# Mutating a nanobody against a RelE/ParE family toxin

The starting design was a 122-residue nanobody seated against a mostly helical surface of a type II toxin-antitoxin system RelE/ParE family toxin from a Marinimicrobia bacterium. All structures and outcomes here were computed from models of the interface, and none was measured.

Target sequence, possibly one domain of the protein: MSRKKGDREKQIEDSKMRWLTRYTDWAVKRLRFDEFDEASANEFLLKVKAEILKRFPGREKEYFLIYHRRFARILLKRGIIIELYDSNAIN

Starting design: QVQLQESGGGLVQAGGSLRLSCAKSGRDFYPALVGWFRQAPGKEREFVAAIYLLVGSTNYADSVKGRFTILRDKGMNTAYLQMNSLEPEDTAVYYCAAGEGNRRAEEYYEFWGQGTQVTVSS

The two are predicted to dock like this:
Amino acid sequence: MSRKKGDREKQIEDSKMRWLTRYTDWAVKRLRFDEFDEASANEFLLKVKAEILKRFPGREKEYFLIYHRRFARILLKRGIIIELYDSNAIN
Amino acid sequence: QVQLQESGGGLVQAGGSLRLSCAKSGRDFYPALVGWFRQAPGKEREFVAAIYLLVGSTNYADSVKGRFTILRDKGMNTAYLQMNSLEPEDTAVYYCAAGEGNRRAEEYYEFWGQGTQVTVSS
Repeated sequence: MSRKKGDREKQIEDSKMRWLTRYTDWAVKRLRFDEFDEASANEFLLKVKAEILKRFPGREKEYFLIYHRRFARILLKRGIIIELYDSNAIN
Repeated sequence: QVQLQESGGGLVQAGGSLRLSCAKSGRDFYPALVGWFRQAPGKEREFVAAIYLLVGSTNYADSVKGRFTILRDKGMNTAYLQMNSLEPEDTAVYYCAAGEGNRRAEEYYEFWGQGTQVTVSS
């Protein structure tokens, strides 16, 4: 009983991690190749943040350090400036 | 720019334990993924373990599951590989790697350490 429950929990966790990888890969491609101005880039980043934090609640700091800063750097290479401030303020 | 440094390797008897460390240096860089790989003499490098820094979720190769544990510090600057119940077959150079995505394949890791030797005698 407990062994089967542990396997199901791991399967759910693995599925969430696969989703995260695919979603962030998709987001990086959009950030690199789609047309953006500052407003539309901010809108996209808010949507990405909301989708990730919906699935991983309470991880705002980790999201900011790992993903937000990475996304902002990608846009900066394209000449699109995104404010680097606490993601909780954007919510 | 970003450098990874492994430490904690050495010689240990079968059944023993070792703890490897992977410290990152350089500018503030927080990868999505930290992994450990190993390469035994005459073999291709293989995946050992990975940790997703967003939530601390882990993934292990079947050959080490239940014996090895990947850990991170709270500041996400150091990752560890706790290796218990070591077997001679665990003898290899162990590499720390950091990158993006949730994958076992080496192509998703941008930064690599130089490796640390682990030798398990029978």

The binder's CDR2 placed Leu54 among target Leu20, Phe56, Arg59, Glu62, Tyr63 and Tyr67, while binder Tyr52, Val55 and Ser57 gathered around target Met17. In CDR1, Tyr30 lay against target Leu65 and Ile66. Salt bridges joined binder Asp28 to target Arg69, and CDR3 residues Glu100 and Arg103 to target Arg70 and Asp25, respectively.

Each step was made from, and compared with, the parent sequence, meaning the best design up to that point.

## Step 1: Phe29Tyr and Leu53Gln

Binder Phe29 had no consistent target contact, and Leu53 only grazed target Glu62 and Ile66. Checked in silico, Phe29Tyr with Leu53Gln looked like an upgrade, and both mutations were carried forward.

Tyr29 brushed target Arg73, Gln53 kept leucine's light contacts, and binder framework residue Met76 gained packing against target Ile66. More polar side chains may have suited these charged surroundings, though neither mutation could be credited alone.

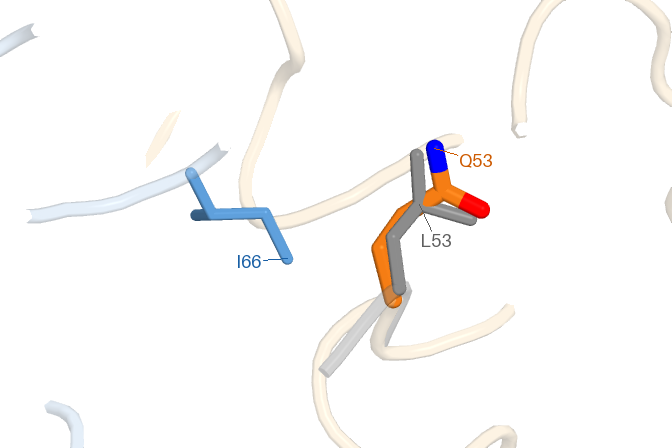
Leu53Gln is shown beside target Ile66, with the old side chain gray, the new one orange and the target blue. Only one of the repeated predictions is pictured each time, with dashes for its possible hydrogen bonds; the text counts only contacts that most of the models share.

## Step 2: Gln53Ile

Binder Gln53 sat at the fringe of target Glu62 and Ile66. All told, the Gln53Ile variant was predicted to bind far more weakly.

It could not be placed reliably on the target. Since leucine had been accommodated here, the trouble was perhaps isoleucine's branching next to the backbone rather than its hydrophobicity.

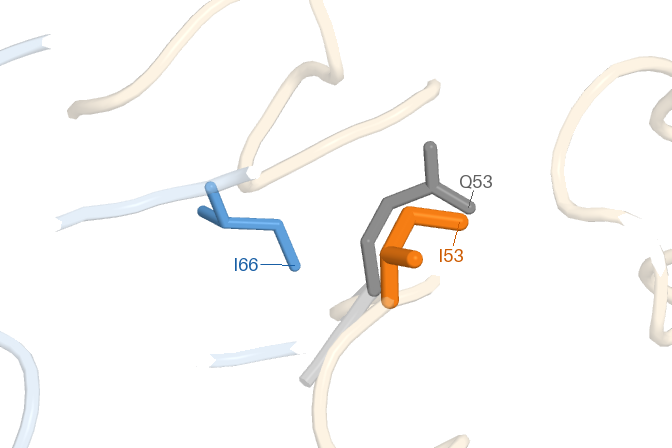
Gln53Ile is shown beside target Ile66.

## Step 3: Asp28Glu and Tyr30Arg

In the parent sequence, Asp28 made a backbone hydrogen bond to target Arg73, and Tyr30 covered target Leu65 and Ile66. Against the target, the variant with Asp28Glu and Tyr30Arg performed far worse in the models.

Glu28 rested on target Arg69, and Arg30 kept tyrosine's partners. Binder Val55 and Ser57 lost their packing against target Arg59 and Glu13, respectively. Arginine may have been a poor cover for a hydrophobic patch near target arginines, although Glu28 could also have contributed.

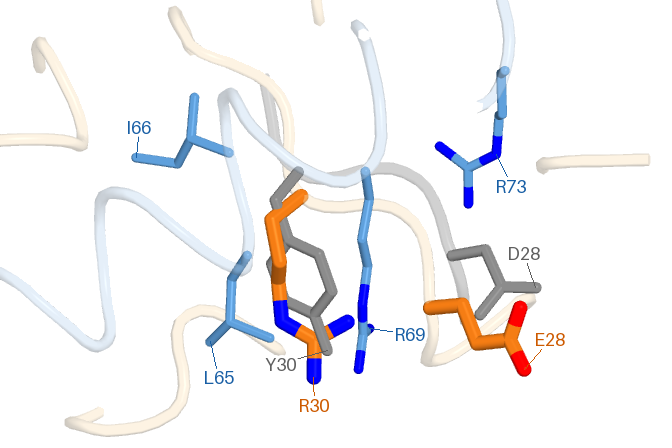
Tyr30Arg and Asp28Glu are shown with target Leu65, Ile66, Arg69 and Arg73.

## Step 4: Leu54Arg

Binder Leu54 nestled among target Leu20, Phe56, Tyr63 and Tyr67, also touching Arg59 and Glu62. For the binder carrying Leu54Arg, predicted association was strongly disfavored relative to the parent sequence.

No dependable binding arrangement emerged. A long, charged side chain probably fitted badly in this largely hydrophobic pocket, especially beside target Arg59.

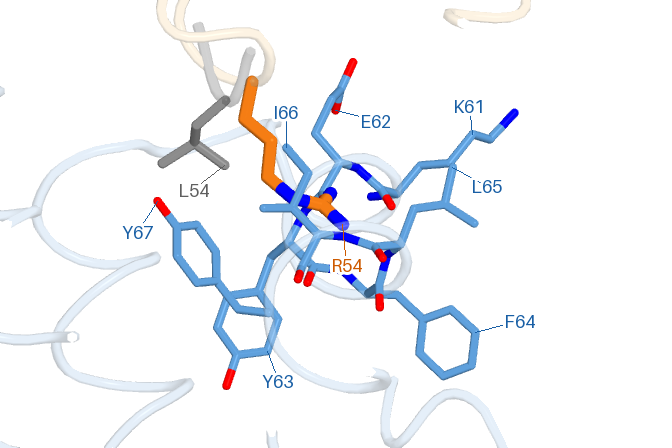
Leu54Arg is overlaid on the parent's pose, with target residues including Glu62, Tyr63, Ile66 and Tyr67.

## Step 5: Leu54Val and Thr58Asp

Binder Leu54 occupied that pocket, while Thr58 made a backbone hydrogen bond to target Lys10. On computational inspection, Leu54Val with Thr58Asp looked like a downgrade.

Val54 still touched target Leu20 and Phe56 and made a backbone hydrogen bond to Arg59, but no longer packed against Glu62, Tyr63 or Tyr67. Binder Val55 lost target Met17 and Arg59, while Asp58 kept the Lys10 bond. Binder Tyr52 gained contacts with target Glu13 and Asp14, and binder Tyr30 with target Arg70. These gains apparently did not offset a less fully occupied pocket.

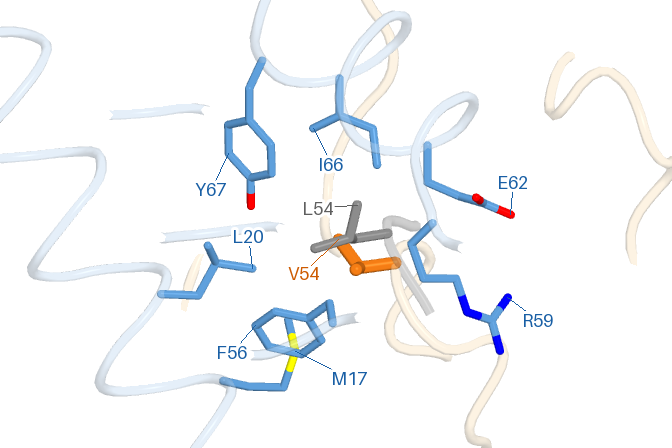
Leu54Val is shown with target residues including Leu20, Phe56, Arg59 and Tyr67.

## Step 6: Ala32Val and Gln53Trp

Binder Ala32 sat against target Tyr67, and Gln53 skimmed target Glu62 and Ile66. Overall, the variant with Ala32Val and Gln53Trp was expected to bind much more weakly.

Its position on the target was uncertain. Both mutations added bulk near adjacent target residues, so crowding was plausible, but either could have been responsible.

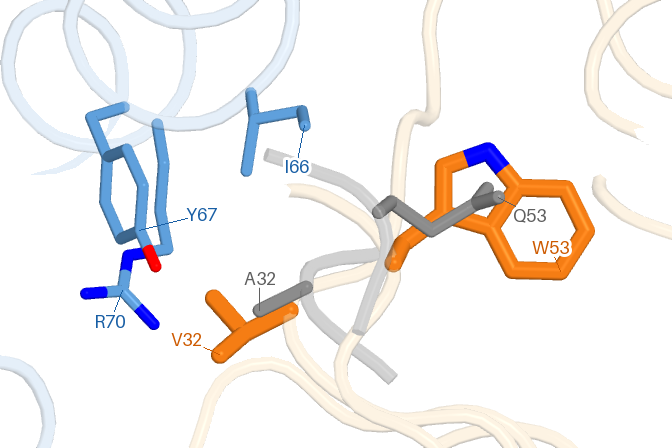
Ala32Val and Gln53Trp are shown with target Ile66, Tyr67 and Arg70.

## Step 7: Tyr30Glu and Gln53Glu

Binder Tyr30 lay over target Leu65 and Ile66, with Gln53 lightly touching target Glu62 and Ile66. Modelled against the target, the variant with Tyr30Glu and Gln53Glu fared far worse than the parent sequence.

No convincing complex formed. Glu30 may have removed useful hydrophobic cover, and Glu53 may have been repelled by target Glu62.

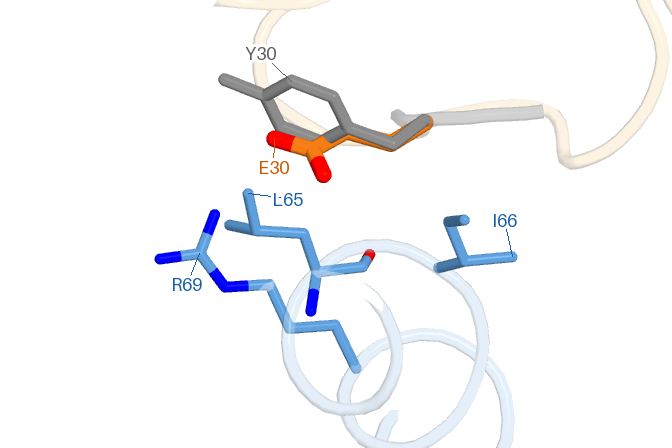
Tyr30Glu is overlaid on the parent's pose, with target Leu65, Ile66 and Arg69.

## Step 8: Pro31Leu and Leu54Trp

Binder Pro31 just reached target Ile66, while Leu54 sat in the pocket by target Leu20 and Phe56. With Pro31Leu and Leu54Trp, computed association was heavily disfavored.

The binder had no trustworthy placement. Tryptophan was possibly too large for the pocket, though replacing proline could also have altered CDR1.

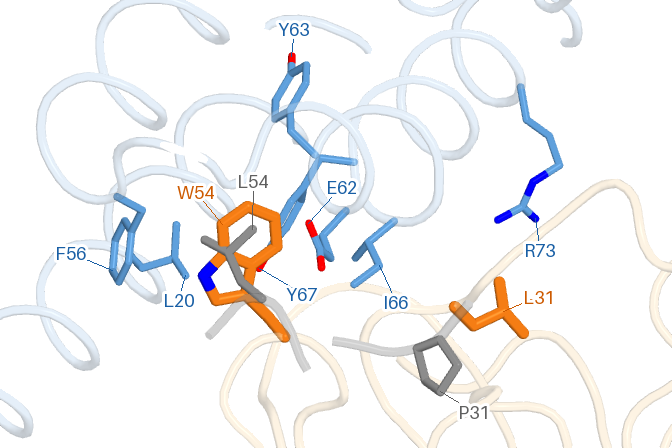
Leu54Trp and Pro31Leu are shown with target residues including Leu20, Phe56, Tyr63 and Ile66.

## Step 9: Tyr52Val

Binder Tyr52 leaned on target Met17. Tested in silico, Tyr52Val looked like a large downgrade.

Val52 still touched Met17, but binder Val55 lost that contact, and binder Ser57 stopped packing against target Glu13. The aromatic ring therefore seemed to help position its CDR2 neighbors, a role that keeping the direct contact did not replace.

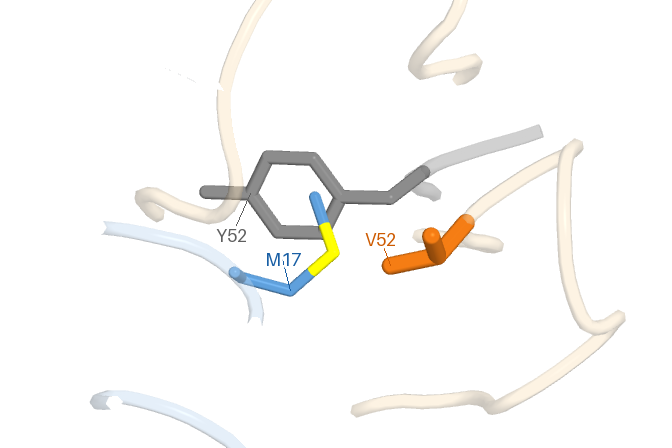
Tyr52Val is shown beside target Met17.

## Step 10: Leu54Tyr and Glu100Asp

Binder Leu54 filled the hydrophobic pocket, and Glu100 lay along target Arg70 in a salt bridge. Taken together, Leu54Tyr and Glu100Asp gave much weaker predicted binding.

The modelled complex was too uncertain to read contacts from. Tyrosine may have overfilled the pocket, and the shorter aspartate may have reached Arg70 less easily.

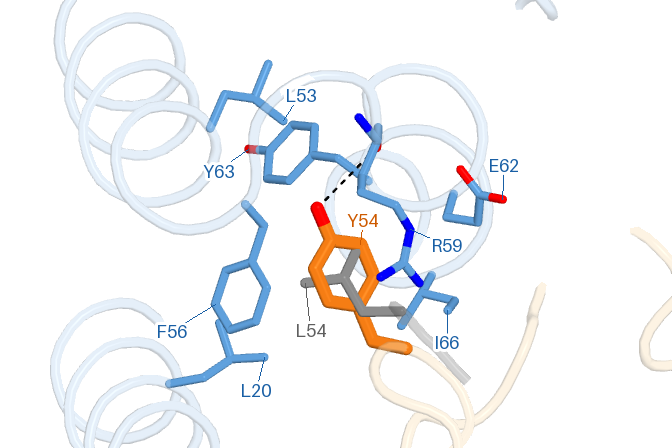
Leu54Tyr is shown with target residues including Leu20, Phe56, Arg59 and Tyr63.

## Step 11: Leu54Met and Asn102His

Binder Leu54 contacted the pocket's hydrophobic lining and target Arg59, while Asn102 in CDR3 only brushed target Thr21. Against the target, the variant with Leu54Met and Asn102His was predicted to perform worse than the parent sequence.

Met54 kept the pocket contacts except Arg59, His102 rested against target Arg18, and binder Ser57 lost its packing with target Glu13. Flexible methionine seemed able to approximate leucine's fit, and the cost could have come from either mutation.

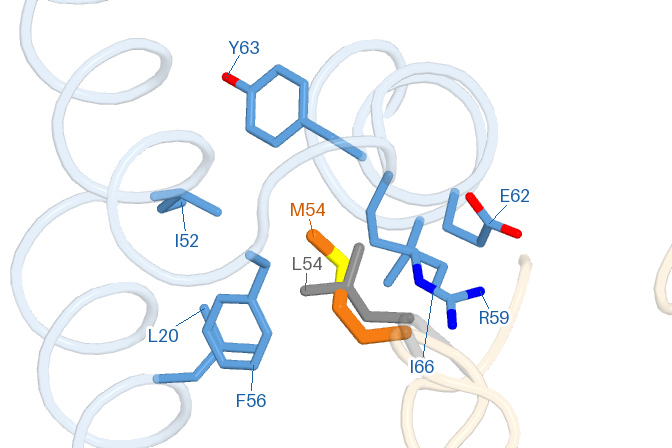
Leu54Met is shown with target residues including Leu20, Ile52, Phe56 and Tyr63.

## Step 12: Ser57Gln and Asn102Met

Binder Ser57 hydrogen-bonded to target Glu13 and fitted against Glu13 and Met17, while Asn102 grazed target Thr21. For the binder carrying Ser57Gln and Asn102Met, modelled association was disfavored.

Met102 gained packing with target Met17 and a backbone hydrogen bond to Thr21. Gln57, however, made only glancing contact with target Glu13, Asp14 and Met17. Losing serine's compact, hydrogen-bonded fit may have outweighed the new CDR3 contacts.

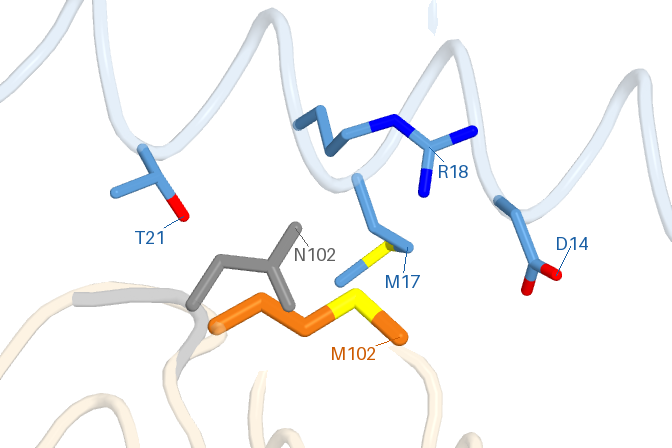
Asn102Met is shown with target Asp14, Met17, Arg18 and Thr21.

## Step 13: Leu54Val

Binder Leu54 spanned the pocket from target Leu20 and Phe56 to Tyr63 and Tyr67. Checked by itself in silico, Leu54Val looked like a major downgrade.

No reliable pose was found, consistent with valine being too short for the pocket. The milder loss in step 5 suggested that Thr58Asp had partly compensated there, though it did not show that aspartate would help alongside Leu54.

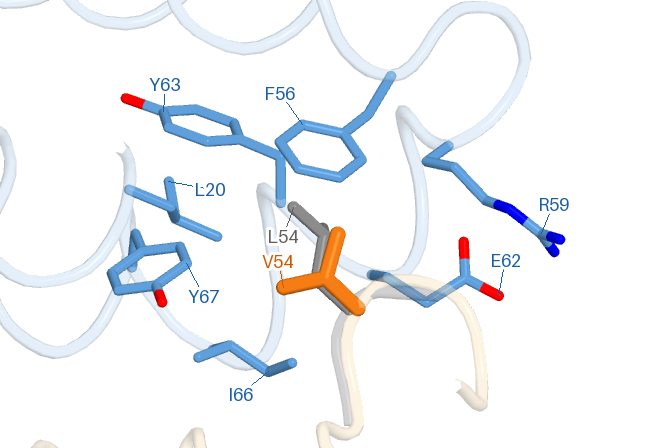
Leu54Val is shown with target residues including Leu20, Phe56, Tyr63 and Tyr67.

## Step 14: Val55Asn and Asn102Glu

Binder Val55 touched target Met17, Phe56 and Arg59, and Asn102 sat at the edge of target Thr21. All told, the variant with Val55Asn and Asn102Glu was predicted to bind more strongly, and it became the parent sequence.

Asn55 kept the Met17 and Phe56 contacts, while Glu102 lightly touched target Arg18 and Thr21. Attraction between glutamate and Arg18 may have helped, but the contacts did not clearly explain the gain or assign it to either mutation.

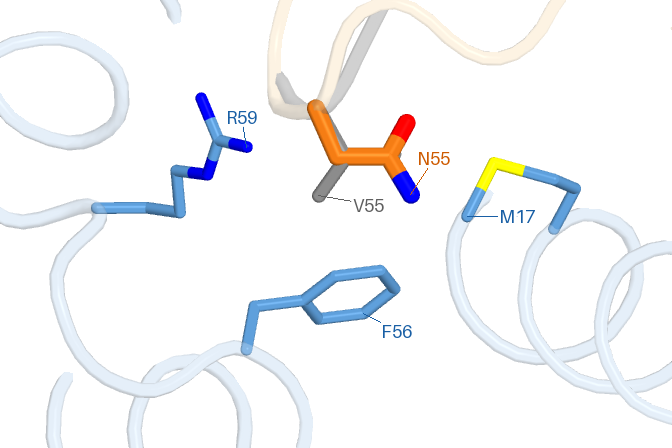
Val55Asn is shown with target Met17, Phe56 and Arg59.

## Step 15: Gly99Ser

Binder Gly99, in CDR3, made no lasting contact with the target. In the models, the Gly99Ser variant performed better than the parent sequence, and the mutation was kept.

Ser99 made no lasting contact either, but binder Glu100 gained a backbone hydrogen bond to target Arg70 and a salt bridge with Arg73, and binder Glu102 reached target Leu20. Meanwhile, binder Asp28, Leu54 and Asn55 lost contacts with target Arg73, Arg59 and Met17, respectively. Serine allows fewer backbone shapes than glycine, so it may have steadied CDR3 in a useful conformation.

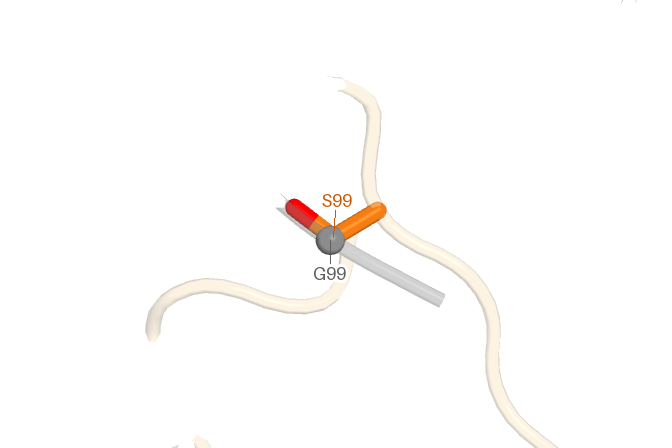
Gly99Ser is shown with no target residue near enough to draw.

## Step 16: Pro31Val

Binder Pro31 had only marginal contact with target Ile66. For the binder carrying Pro31Val, predicted association was about on par with the parent sequence, so proline stayed.

Val31 touched Ile66 just as lightly, suggesting that this peripheral position did not depend on proline's ring.

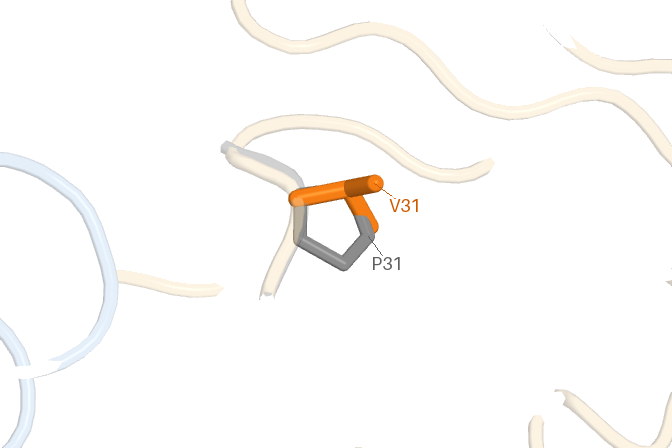
Pro31Val is shown with no target residue within drawing range.

## Step 17: Thr58Ile and Glu102Ser

Binder Thr58 retained its backbone hydrogen bond to target Lys10. By now binder Glu102 lay against target Leu20, Thr21 and Tyr67 and hydrogen-bonded to Thr24 and Tyr67, despite the nearby negative charge of Asp25. In silico, Thr58Ile with Glu102Ser looked like a downgrade.

Ile58 preserved the backbone bond, but Ser102 touched only Thr21. Binder Asn55 regained target Met17, while binder Met76 lost target Ile66. Serine was probably too short to maintain glutamate's network, though an effect of Ile58 could not be excluded.

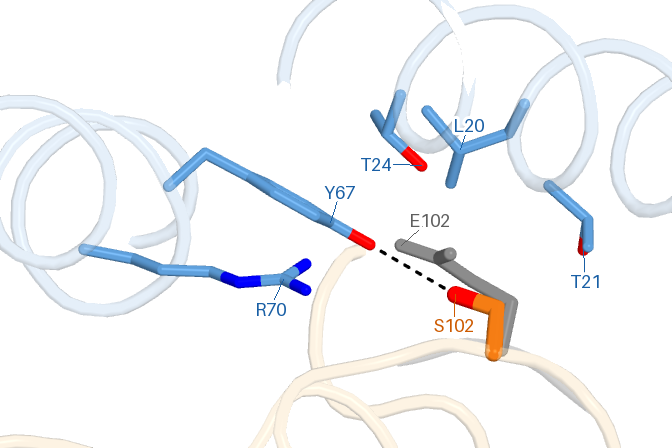
Glu102Ser is shown with target Leu20, Thr21, Thr24, Tyr67 and Arg70.

## The design with Phe29Tyr, Leu53Gln, Val55Asn, Gly99Ser and Asn102Glu

The best design combined the mutations from steps 1, 14 and 15. It was predicted to be far better than the starting design, with a confidently modelled interface.

Final sequence: QVQLQESGGGLVQAGGSLRLSCAKSGRDYYPALVGWFRQAPGKEREFVAAIYQLNGSTNYADSVKGRFTILRDKGMNTAYLQMNSLEPEDTAVYYCAASEGERRAEEYYEFWGQGTQVTVSS

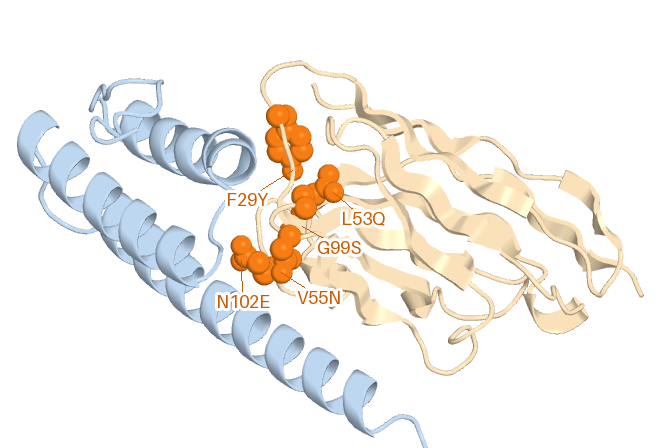
The whole final complex is shown with the target pale blue, the binder pale orange and the side chains that differ from the start as orange spheres.

## What this target wanted from a binder

The predictions most clearly favored leucine at binder position 54, in the pocket formed by target Leu20, Phe56, Tyr63 and Tyr67. Every variant replacing it fared worse, with valine and arginine each very costly alone. Around it, the favored CDR2 had aromatic Tyr52 against target Met17, small Ser57 bonded to target Glu13, and neutral, polar Gln53 and Asn55, both of which arrived in paired mutations.

In CDR1, the favored design kept aromatic Tyr30 over target Leu65 and Ile66, and small Ala32 against target Tyr67. Acidic binder residues Asp28 and Glu100 faced target Arg69, Arg70 and Arg73, while binder Arg103 paired with target Asp25. In CDR3, the models preferred serine to glycine at position 99, alongside a Glu102 long enough to reach target Thr24 and Tyr67.

The predictions argued against shortening or charging binder position 54, removing the ring at 52, or placing isoleucine at 53. Less directly, paired mutations warned against charge at binder positions 30 and 53, extra bulk at 32, 53, 54 and 57, and shorter side chains at 100 and 102.